The target was the Deinococcus methylated-DNA-[protein]-cysteine S-methyltransferase DNA binding domain-containing protein.

Target sequence: MRARPYPTSTYFVSTADGRLPAMSQPIAAPFRQQLLDLVARIPPGRVMTYGQLALLAGQPGAARQAGAVMHSLKDSDLPWQRVINAQGRVSTYKVGLGEVQEGLLRAEGIEFDDAGRCDLSRYQWWPDENAANIAQRLL

Starting minibinder sequence: MSRRERLEELQERNLRDFREFRRSYREYRFRARYRSGSGSEAEEEYREDLEHFLEAYRILRALLAAA

This is the structural model for those sequences.
């Protein structure tokens, strides 16, 4: 897989290898830092989604970019495992990390059903009360 | 900037990025099929990305309704 440049928007631009065709750009430092600050705050046994994380970091269309940042954290002390997809599953395009991520989350007490989904209404974490109240209305 | 104005700005950005995502996805699916002869990985990636745009839209709509 070739390195992807970022577009002026939040989309990744694929190389000729069949990735999304939108042009990609380096992940902006303020956005990356906000992702790291948010992730660091997720308590054990709780999760955020990539879409939720990107939105709270100020770029609501950047869930895929947030996922790339989480992957880059796999060798760090930050709890990258606590970020999952909007269906409550480990992401399908992070091959080789999904079993590790699910195992780490199970060790933190998160339950997954036979379809590999956790109950986001039970485990999804919000950093402030207003966001959490509104998220519950949506779920 | 007020909280409401900020949320409106974020929703406008989400919708703009979603439109660009849809436009870009057609070319991506074509290239994925050309390279592999199959678009199944592209369809799964599209579905996962779509769900994140929808999630952001729903969150922002709820926050705006409460603002």
């Amino acid at each position: 897989m070739r390195a992807r440049p970022y577009p002026t928007s939040t989309y990744f631009v694929s190389t000729a290898d069949g990735r999304l065709p939108a042009m990609s750009q380096p992940i902006a430092a303020p956005f990356r830092q906000q992702l790291l600050d948010l992730v660091a705050r997720i308590p054990p046994g709780r999760v955020m989604t990539y879409g939720q994380l990107a939105l709270l970091a100020g770029q609501p269309g950047a869930a895929r970019q947030a996922g790339a940042v989480m992957h880059s954290l796999k060798d760090s002390d930050l709890p990258w495992q606590r970020v999952i997809n909007a269906q409550g599953r480990v992401s399908t395009y992070k091959v080789g990390l999904g079993e590790v991520q699910e195992g780490l989350l199970r060790a933190e007490g998160i339950e997954f059903d036979d379809a590999g989904r956790c109950d986001l209404s039970r485990y999804q974490w919000w950093p402030d009360e207003n966001a959490a109240n509104i998220a519950q209305r949506l779920l | 900037m007020s909280r409401r104005e900020r949320l409106e700005e974020l929703q406008e950005r989400n919708l703009r990025d979603f439109r660009e995502f849809r436009r870009s996805y057609r070319e991506y699916r074509f290239r994925a099929r050309y390279r592999s002869g199959s678009g199944s990985e592209a369809e799964e990636e599209y579905r996962e990305d779509l769900e994140h745009f929808l999630e952001a839209y729903r969150i922002l709509r709820a926050l705006l309704a409460a603002a």

All structures and binding effects here came from computation rather than measurement.

## Arg13Gln and His52Tyr

The predicted effect on binding of Arg13Gln in helix 1, together with His52Tyr in helix 2, was unfavorable. Arg13 had hydrogen-bonded to the target's Gly58 backbone and rested on Pro60, which the shorter glutamine only grazed. His52 had nestled among target Tyr50, Gly51, Ala63, Asn85 and Ala86, with a hydrogen bond to the Gly51 backbone. The larger tyrosine lost that bond and met target Tyr50, Ala63 and Arg64 in a shifted pose. Either loss could have mattered, and the starting sequence remained the working design.

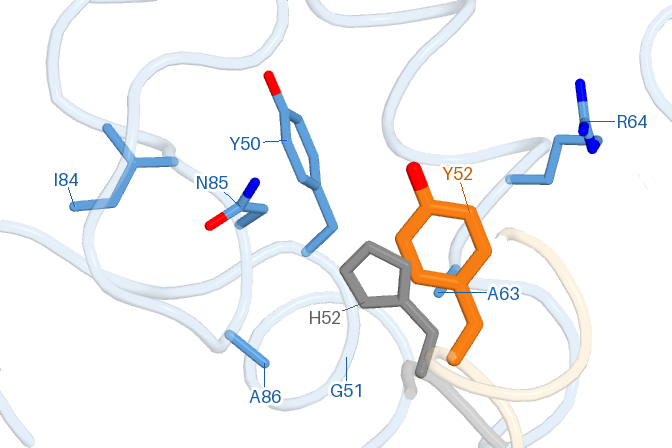
His52Tyr near target Tyr50, Gly51, Ala63 and Arg64, with the old side chain gray, the new one orange and target residues blue. Dashes in these pictures mark polar contacts in a single prediction; the description keeps to bonds found in a majority of the models.

## His52Tyr and Glu55Ile

Predicted consequence of His52Tyr with Glu55Ile, both in helix 2: greatly weakened binding. Glu55 had hydrogen-bonded to target Thr49 and lain against Ala86. An isoleucine side chain cannot make that bond, which may have compounded the loss of the histidine, but the candidate could not be placed reliably on the target.

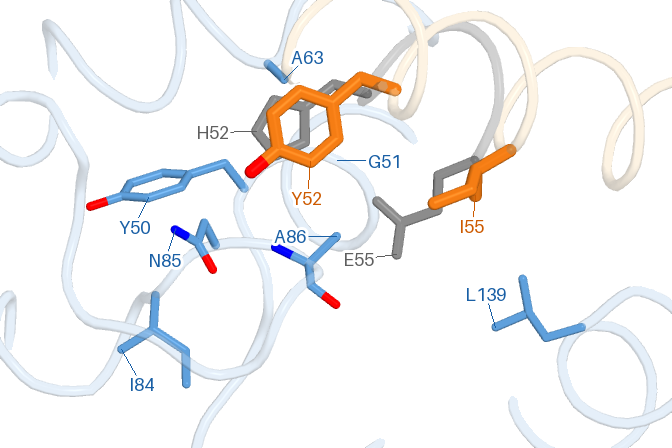
His52Tyr and Glu55Ile with target Tyr50, Gly51, Asn85 and Ala86.

## Tyr28Lys and Arg58Glu

Our calculations indicated that Tyr28Lys with Arg58Glu disfavored complex formation. In helix 1, Tyr28 had lain along target Gly18 through Pro21 and hydrogen-bonded to the Gly18 backbone, whereas lysine found no lasting partner. Position 58 in helix 2 only brushed target Leu138 with either charge. The binder moved, and its Phe21 left target Tyr11. Losing the broad aromatic face was a plausible cause, although the charge reversal was not tested alone.

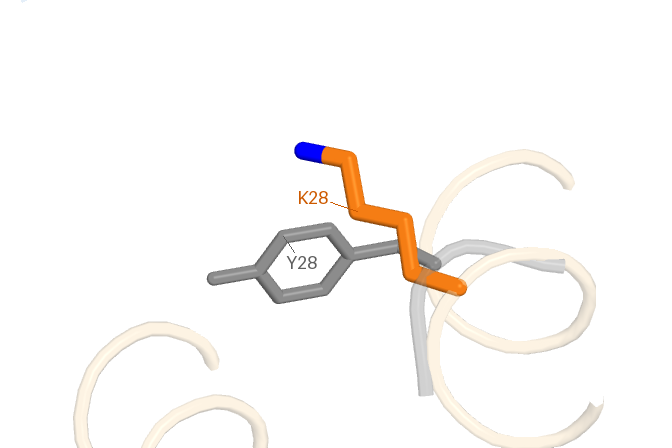
Tyr28Lys, with the old binder laid onto the new pose.

## Phe18Leu and Phe53Met

With Phe18Leu and Phe53Met applied, modelled binding was sharply reduced. Phe53 in helix 2 had pressed against target Tyr11 and Gly61, and the flexible methionine held neither. Position 18 in helix 1 had no stable target contact before or after, so any contribution was probably indirect, perhaps through the binder's fold. As the pose shifted, binder Arg13 and Phe21 also lost their partners.

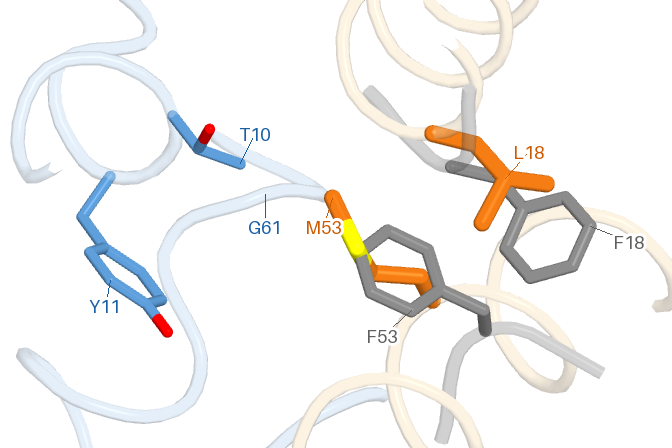
Phe53Met and Phe18Leu with target Thr10, Tyr11 and Gly61.

## His52Asp

His52Asp in helix 2 was expected to leave affinity about intact. Aspartate kept the contact with target Ala63 and traded the histidine's other interactions for a hydrogen bond to the target's Ala86 backbone and a salt bridge to Lys94. In the altered pose, binder Glu48 also paired with that lysine, while binder Phe53 left target Tyr11. Gains and losses apparently balanced, and the swap was not carried forward.

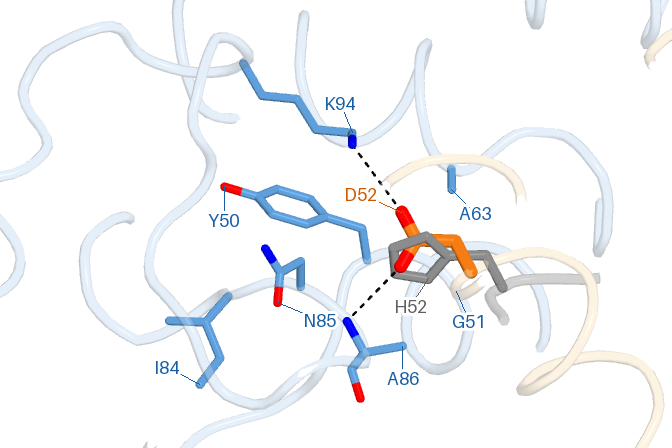
His52Asp with target Ala63, Ala86 and Lys94.

## Leu10Gln and Leu60Phe

The computed effect of Leu10Gln with Leu60Phe was strongly unfavorable. Leu10 in helix 1 had covered target Gly58 and Pro60, and Leu60 in helix 2 had met target Leu55. No dependable pose emerged. Glutamine may have been too polar for the first site, or phenylalanine too bulky for the second.

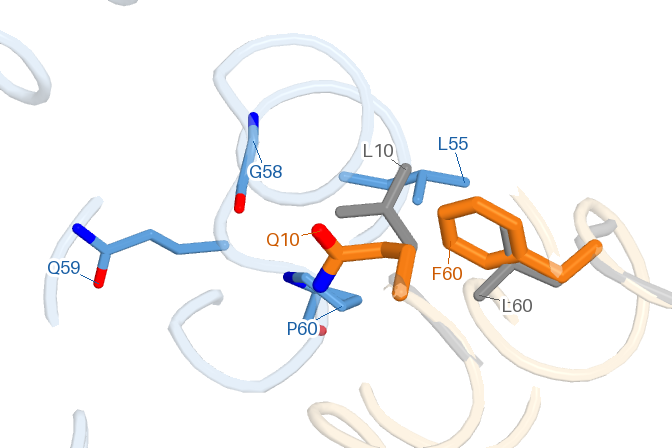
Leu10Gln and Leu60Phe laid onto the earlier design's pose, with target Leu55, Gly58 and Pro60.

## Leu10Ala and Leu63Glu

Predicted consequence of Leu10Ala with Leu63Glu: much weaker binding. Alanine shortened the side chain that had reached target Gly58 and Pro60, while glutamate put a charge near the end of helix 2, where leucine had touched target Ile134. Both swaps plausibly cost nonpolar packing, though the new arrangement was too uncertain to show it.

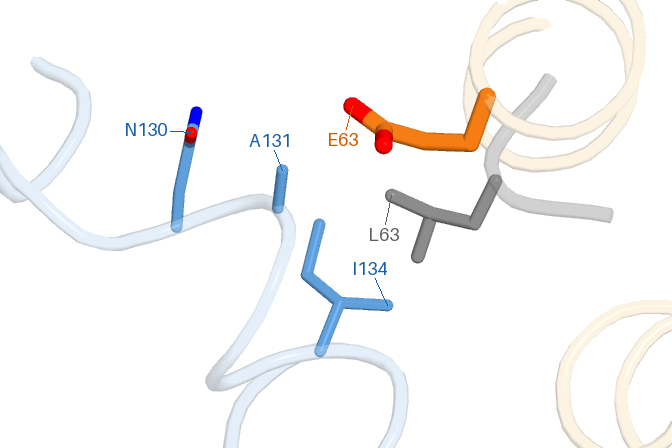
Leu63Glu with target Asn130, Ala131 and Ile134.

## Gly39Asp and His52Asp

Our calculations indicated that Gly39Asp with His52Asp disfavored the complex. Position 39, in the loop between the helices, made no persistent target contact in either form. Asp52 touched target Ala63 but lacked the polar bonds it had made as a single swap, and the binder shifted toward target Tyr6. Because His52Asp alone had been neutral, the loop swap seemed responsible in this pairing, perhaps by restricting a turn that glycine allowed.

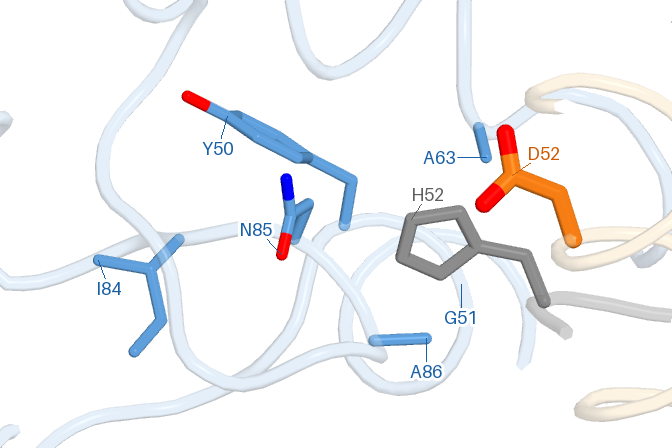
His52Asp with target Tyr50, Ala63 and Ala86.

## Phe18Asn and Ser24Gly

With Phe18Asn and Ser24Gly applied to helix 1, predicted binding fell steeply. Phe18 had made no regular target contact and Ser24 had only skimmed target Tyr11, so direct contacts did not explain the result, and the candidate had no reliable pose. Asparagine and glycine are both poor helix formers and may have weakened the scaffold.

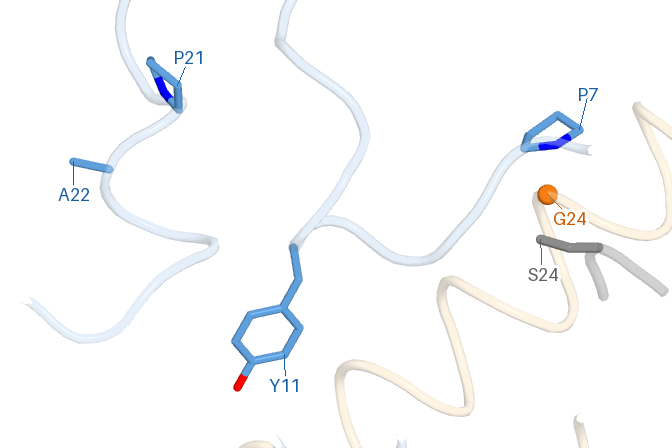
Ser24Gly with target Pro7, Tyr11, Pro21 and Ala22.

## Arg58Phe

Arg58Phe in helix 2 was expected to lower affinity. The ring settled against target Leu138, which arginine had scarcely reached, and binder Glu55 gained a hydrogen bond to target Gln124. However, the pose shifted, separating binder Tyr28, Arg35 and Glu48 from target Arg19, Asp17 and Asn85, respectively. The local gain apparently did not repay those losses.

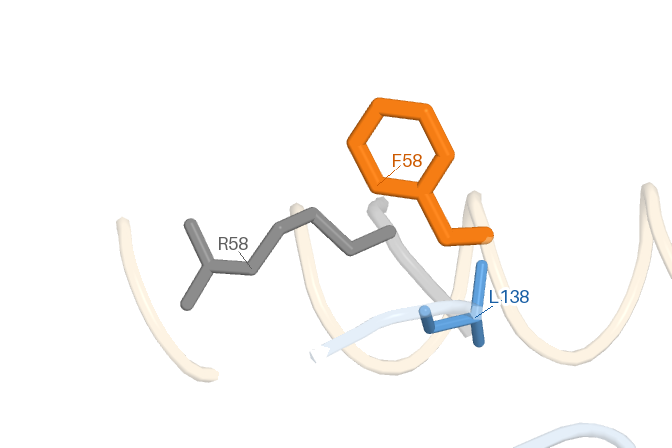
Arg58Phe with target Leu138.

## Arg16Trp and Leu60Ser

The modelled effect of Arg16Trp with Leu60Ser was highly unfavorable. Arg16 in helix 1 had no steady partner on the target, whereas Leu60 had lain against target Leu55. A small polar serine would replace that hydrophobic contact poorly, and the bulky tryptophan might also have interfered. The candidate gave no trustworthy pose in which to examine either idea.

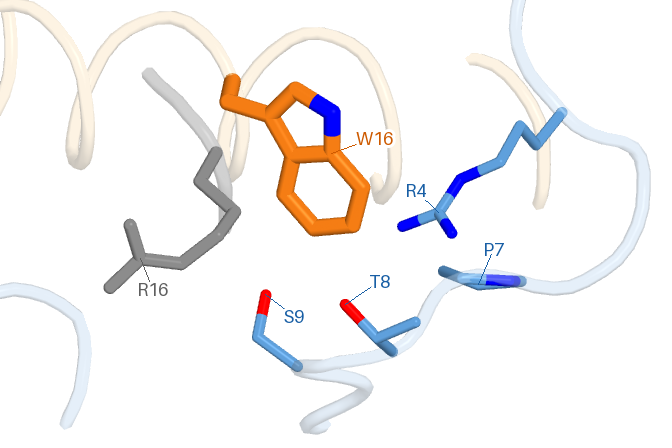
Arg16Trp with target Arg4, Pro7, Thr8 and Ser9.

## Glu20Gln

Computed consequence of Glu20Gln in helix 1: weakened binding. Glutamate's faint contact with target Ser9 disappeared. Elsewhere, binder Glu48 lost its hydrogen bond to target Ser91 and its packing against Tyr93, while binder Asp49 gained a hydrogen bond to target Tyr6. The swap removed a charge with little change in size, suggesting an electrostatic effect that the local contacts did not reveal.

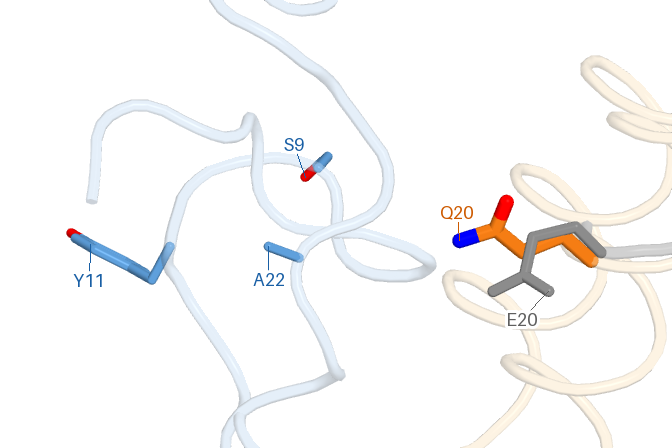
Glu20Gln with target Ser9, Tyr11 and Ala22.

## Arg16Lys and Ala62Leu

Our calculations indicated that Arg16Lys with Ala62Leu made complex formation less favorable. Neither residue at position 16 engaged the target consistently. Late in helix 2, leucine kept alanine's contact with target Leu138 and added Ile134. The binder also moved, parting its Arg13, Tyr28 and Glu55 from target Pro60, Leu20 and Ala86, respectively. The extra bulk may have displaced it, but neither swap was tested alone.

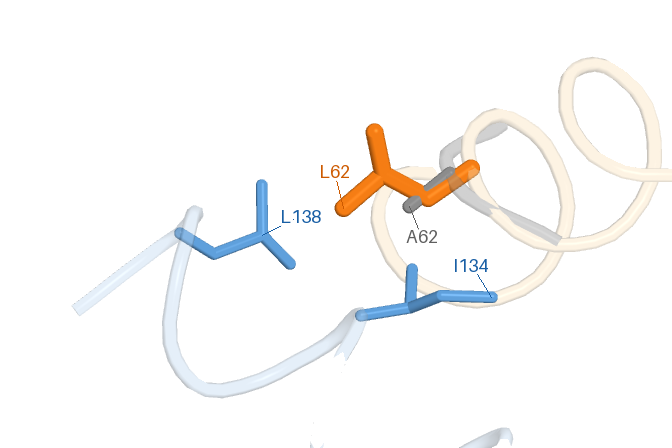
Ala62Leu with target Ile134 and Leu138.

## Ala56Arg

With Ala56Arg applied to helix 2, predicted binding was greatly reduced. Alanine had lightly touched target Leu55 and Pro60. The candidate could not be positioned with confidence, probably because a long, charged side chain did not fit this small nonpolar space. The working design was still the starting sequence.

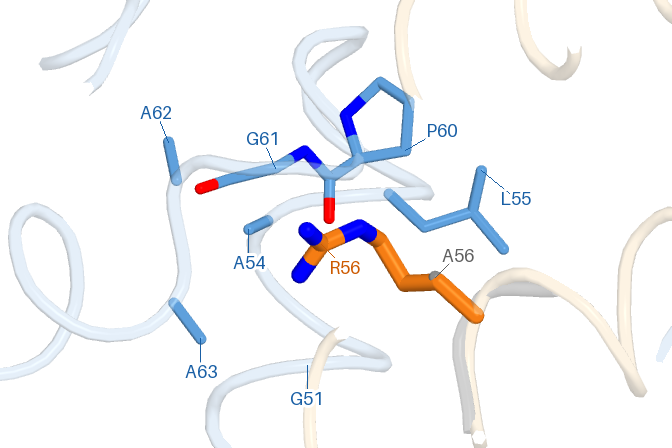
Ala56Arg laid onto the earlier design's pose, with target Gly51, Leu55 and Pro60.

## Ala56Val

Ala56Val in the binder was expected to raise affinity. Where alanine had hardly reached the target, valine fitted against its Gly51, Leu55 and Pro60. Binder Glu55 gained a hydrogen bond to target Gln124, while binder Arg35 left target Asp17. Taken with the arginine result, this suggested a gap with room for a modest hydrophobic addition. This candidate became the working design.

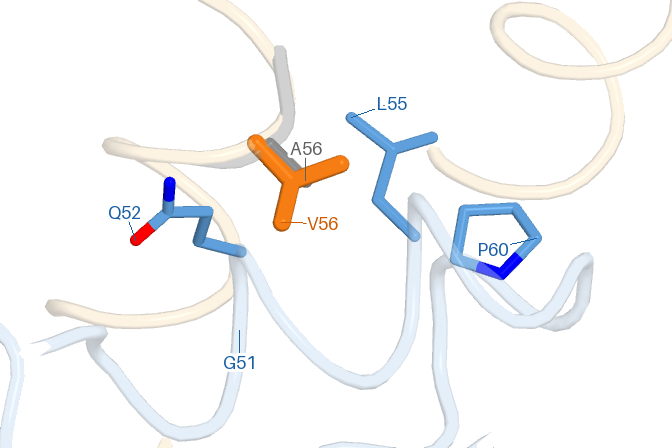
Ala56Val with target Gly51, Gln52, Leu55 and Pro60.

## Leu60Ile

The predicted effect of Leu60Ile, added to the Val56 working design, was about neutral. Isoleucine rested on target Leu55 as leucine had, suggesting that this helix 2 site tolerated different branching when size and hydrophobicity were preserved. Leu60 was retained.

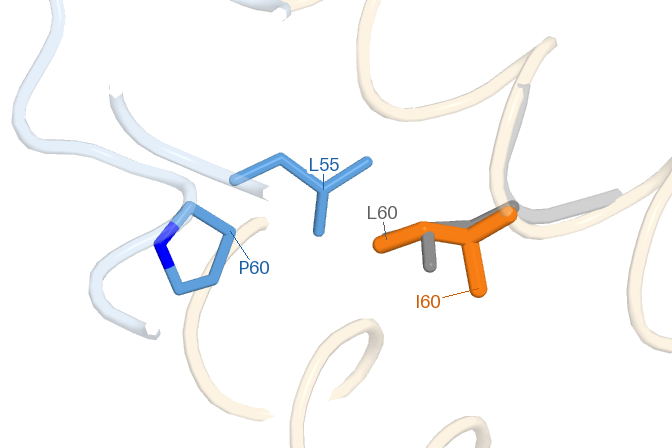
Leu60Ile with target Leu55 and Pro60.

## Arg13Met and Leu63Met

Predicted consequence of Arg13Met with Leu63Met: strengthened binding relative to the Val56 working design. Met13 gave up the hydrogen bond to target Gly58 and lay along Gln59 and Pro60, while position 63 moved from target Ile134 to Ala131. In the shifted pose, binder Glu48 gained a salt bridge to target Lys94 but lost packing on target Ser91 and Tyr93 and a hydrogen bond to the Thr92 backbone. Flexible nonpolar side chains may have suited these surfaces, though neither swap could be credited separately. Both were kept.

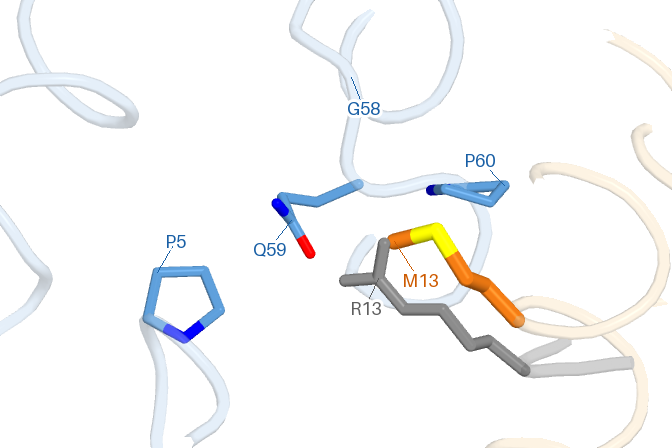
Arg13Met with target Pro5, Gly58, Gln59 and Pro60.

## The resulting design

The best design carried Arg13Met, Ala56Val and Leu63Met. It had a confidently modelled interface and was predicted to bind far better than the start.

Final sequence: MSRRERLEELQEMNLRDFREFRRSYREYRFRARYRSGSGSEAEEEYREDLEHFLEVYRILRAMLAAA

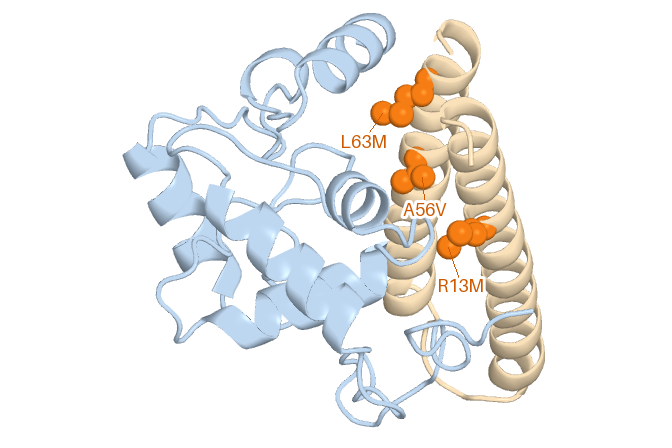
The whole final complex, with the target pale blue, the binder pale orange and side chains that differ from the start as orange spheres.

## What the predictions favored

The predictions favored nonpolar coverage of target Leu55 and Pro60, supplied by binder Leu10, Met13, Val56, Ile59 and Leu60. Position 56 did best with a compact hydrophobic side chain, and position 60 accepted leucine or isoleucine. Farther along helix 2, a small Ala62 met target Leu138 and a flexible Met63 met target Ala131. Aromatic rings covered another patch: in the final model, binder Phe21, Tyr25, Tyr28 and Tyr46 gathered on target Phe12, and binder Phe53 lay on target Gly61.

The polar part of the interface favored acidic and hydrogen-bonding side chains. Binder Asp17, Glu48 and Asp49 paired with target Arg4, Lys94 and Arg64, respectively, and binder Glu55 hydrogen-bonded to target Thr49. Binder position 52 accepted histidine or, as a lone swap, aspartate, whereas both candidates with tyrosine there fared worse.

The predictions argued against arginine at binder position 56, phenylalanine at 58 and glutamine at 20. Evidence from paired swaps also cautioned against small or polar replacements for the interface leucines, aspartate in place of loop Gly39, and removing the rings at 18, 28 or 53. Added bulk near target Ile134 and Leu138 made new contacts without improving predicted binding, so the favored swaps were those that fitted their own site while the rest of the interface largely held.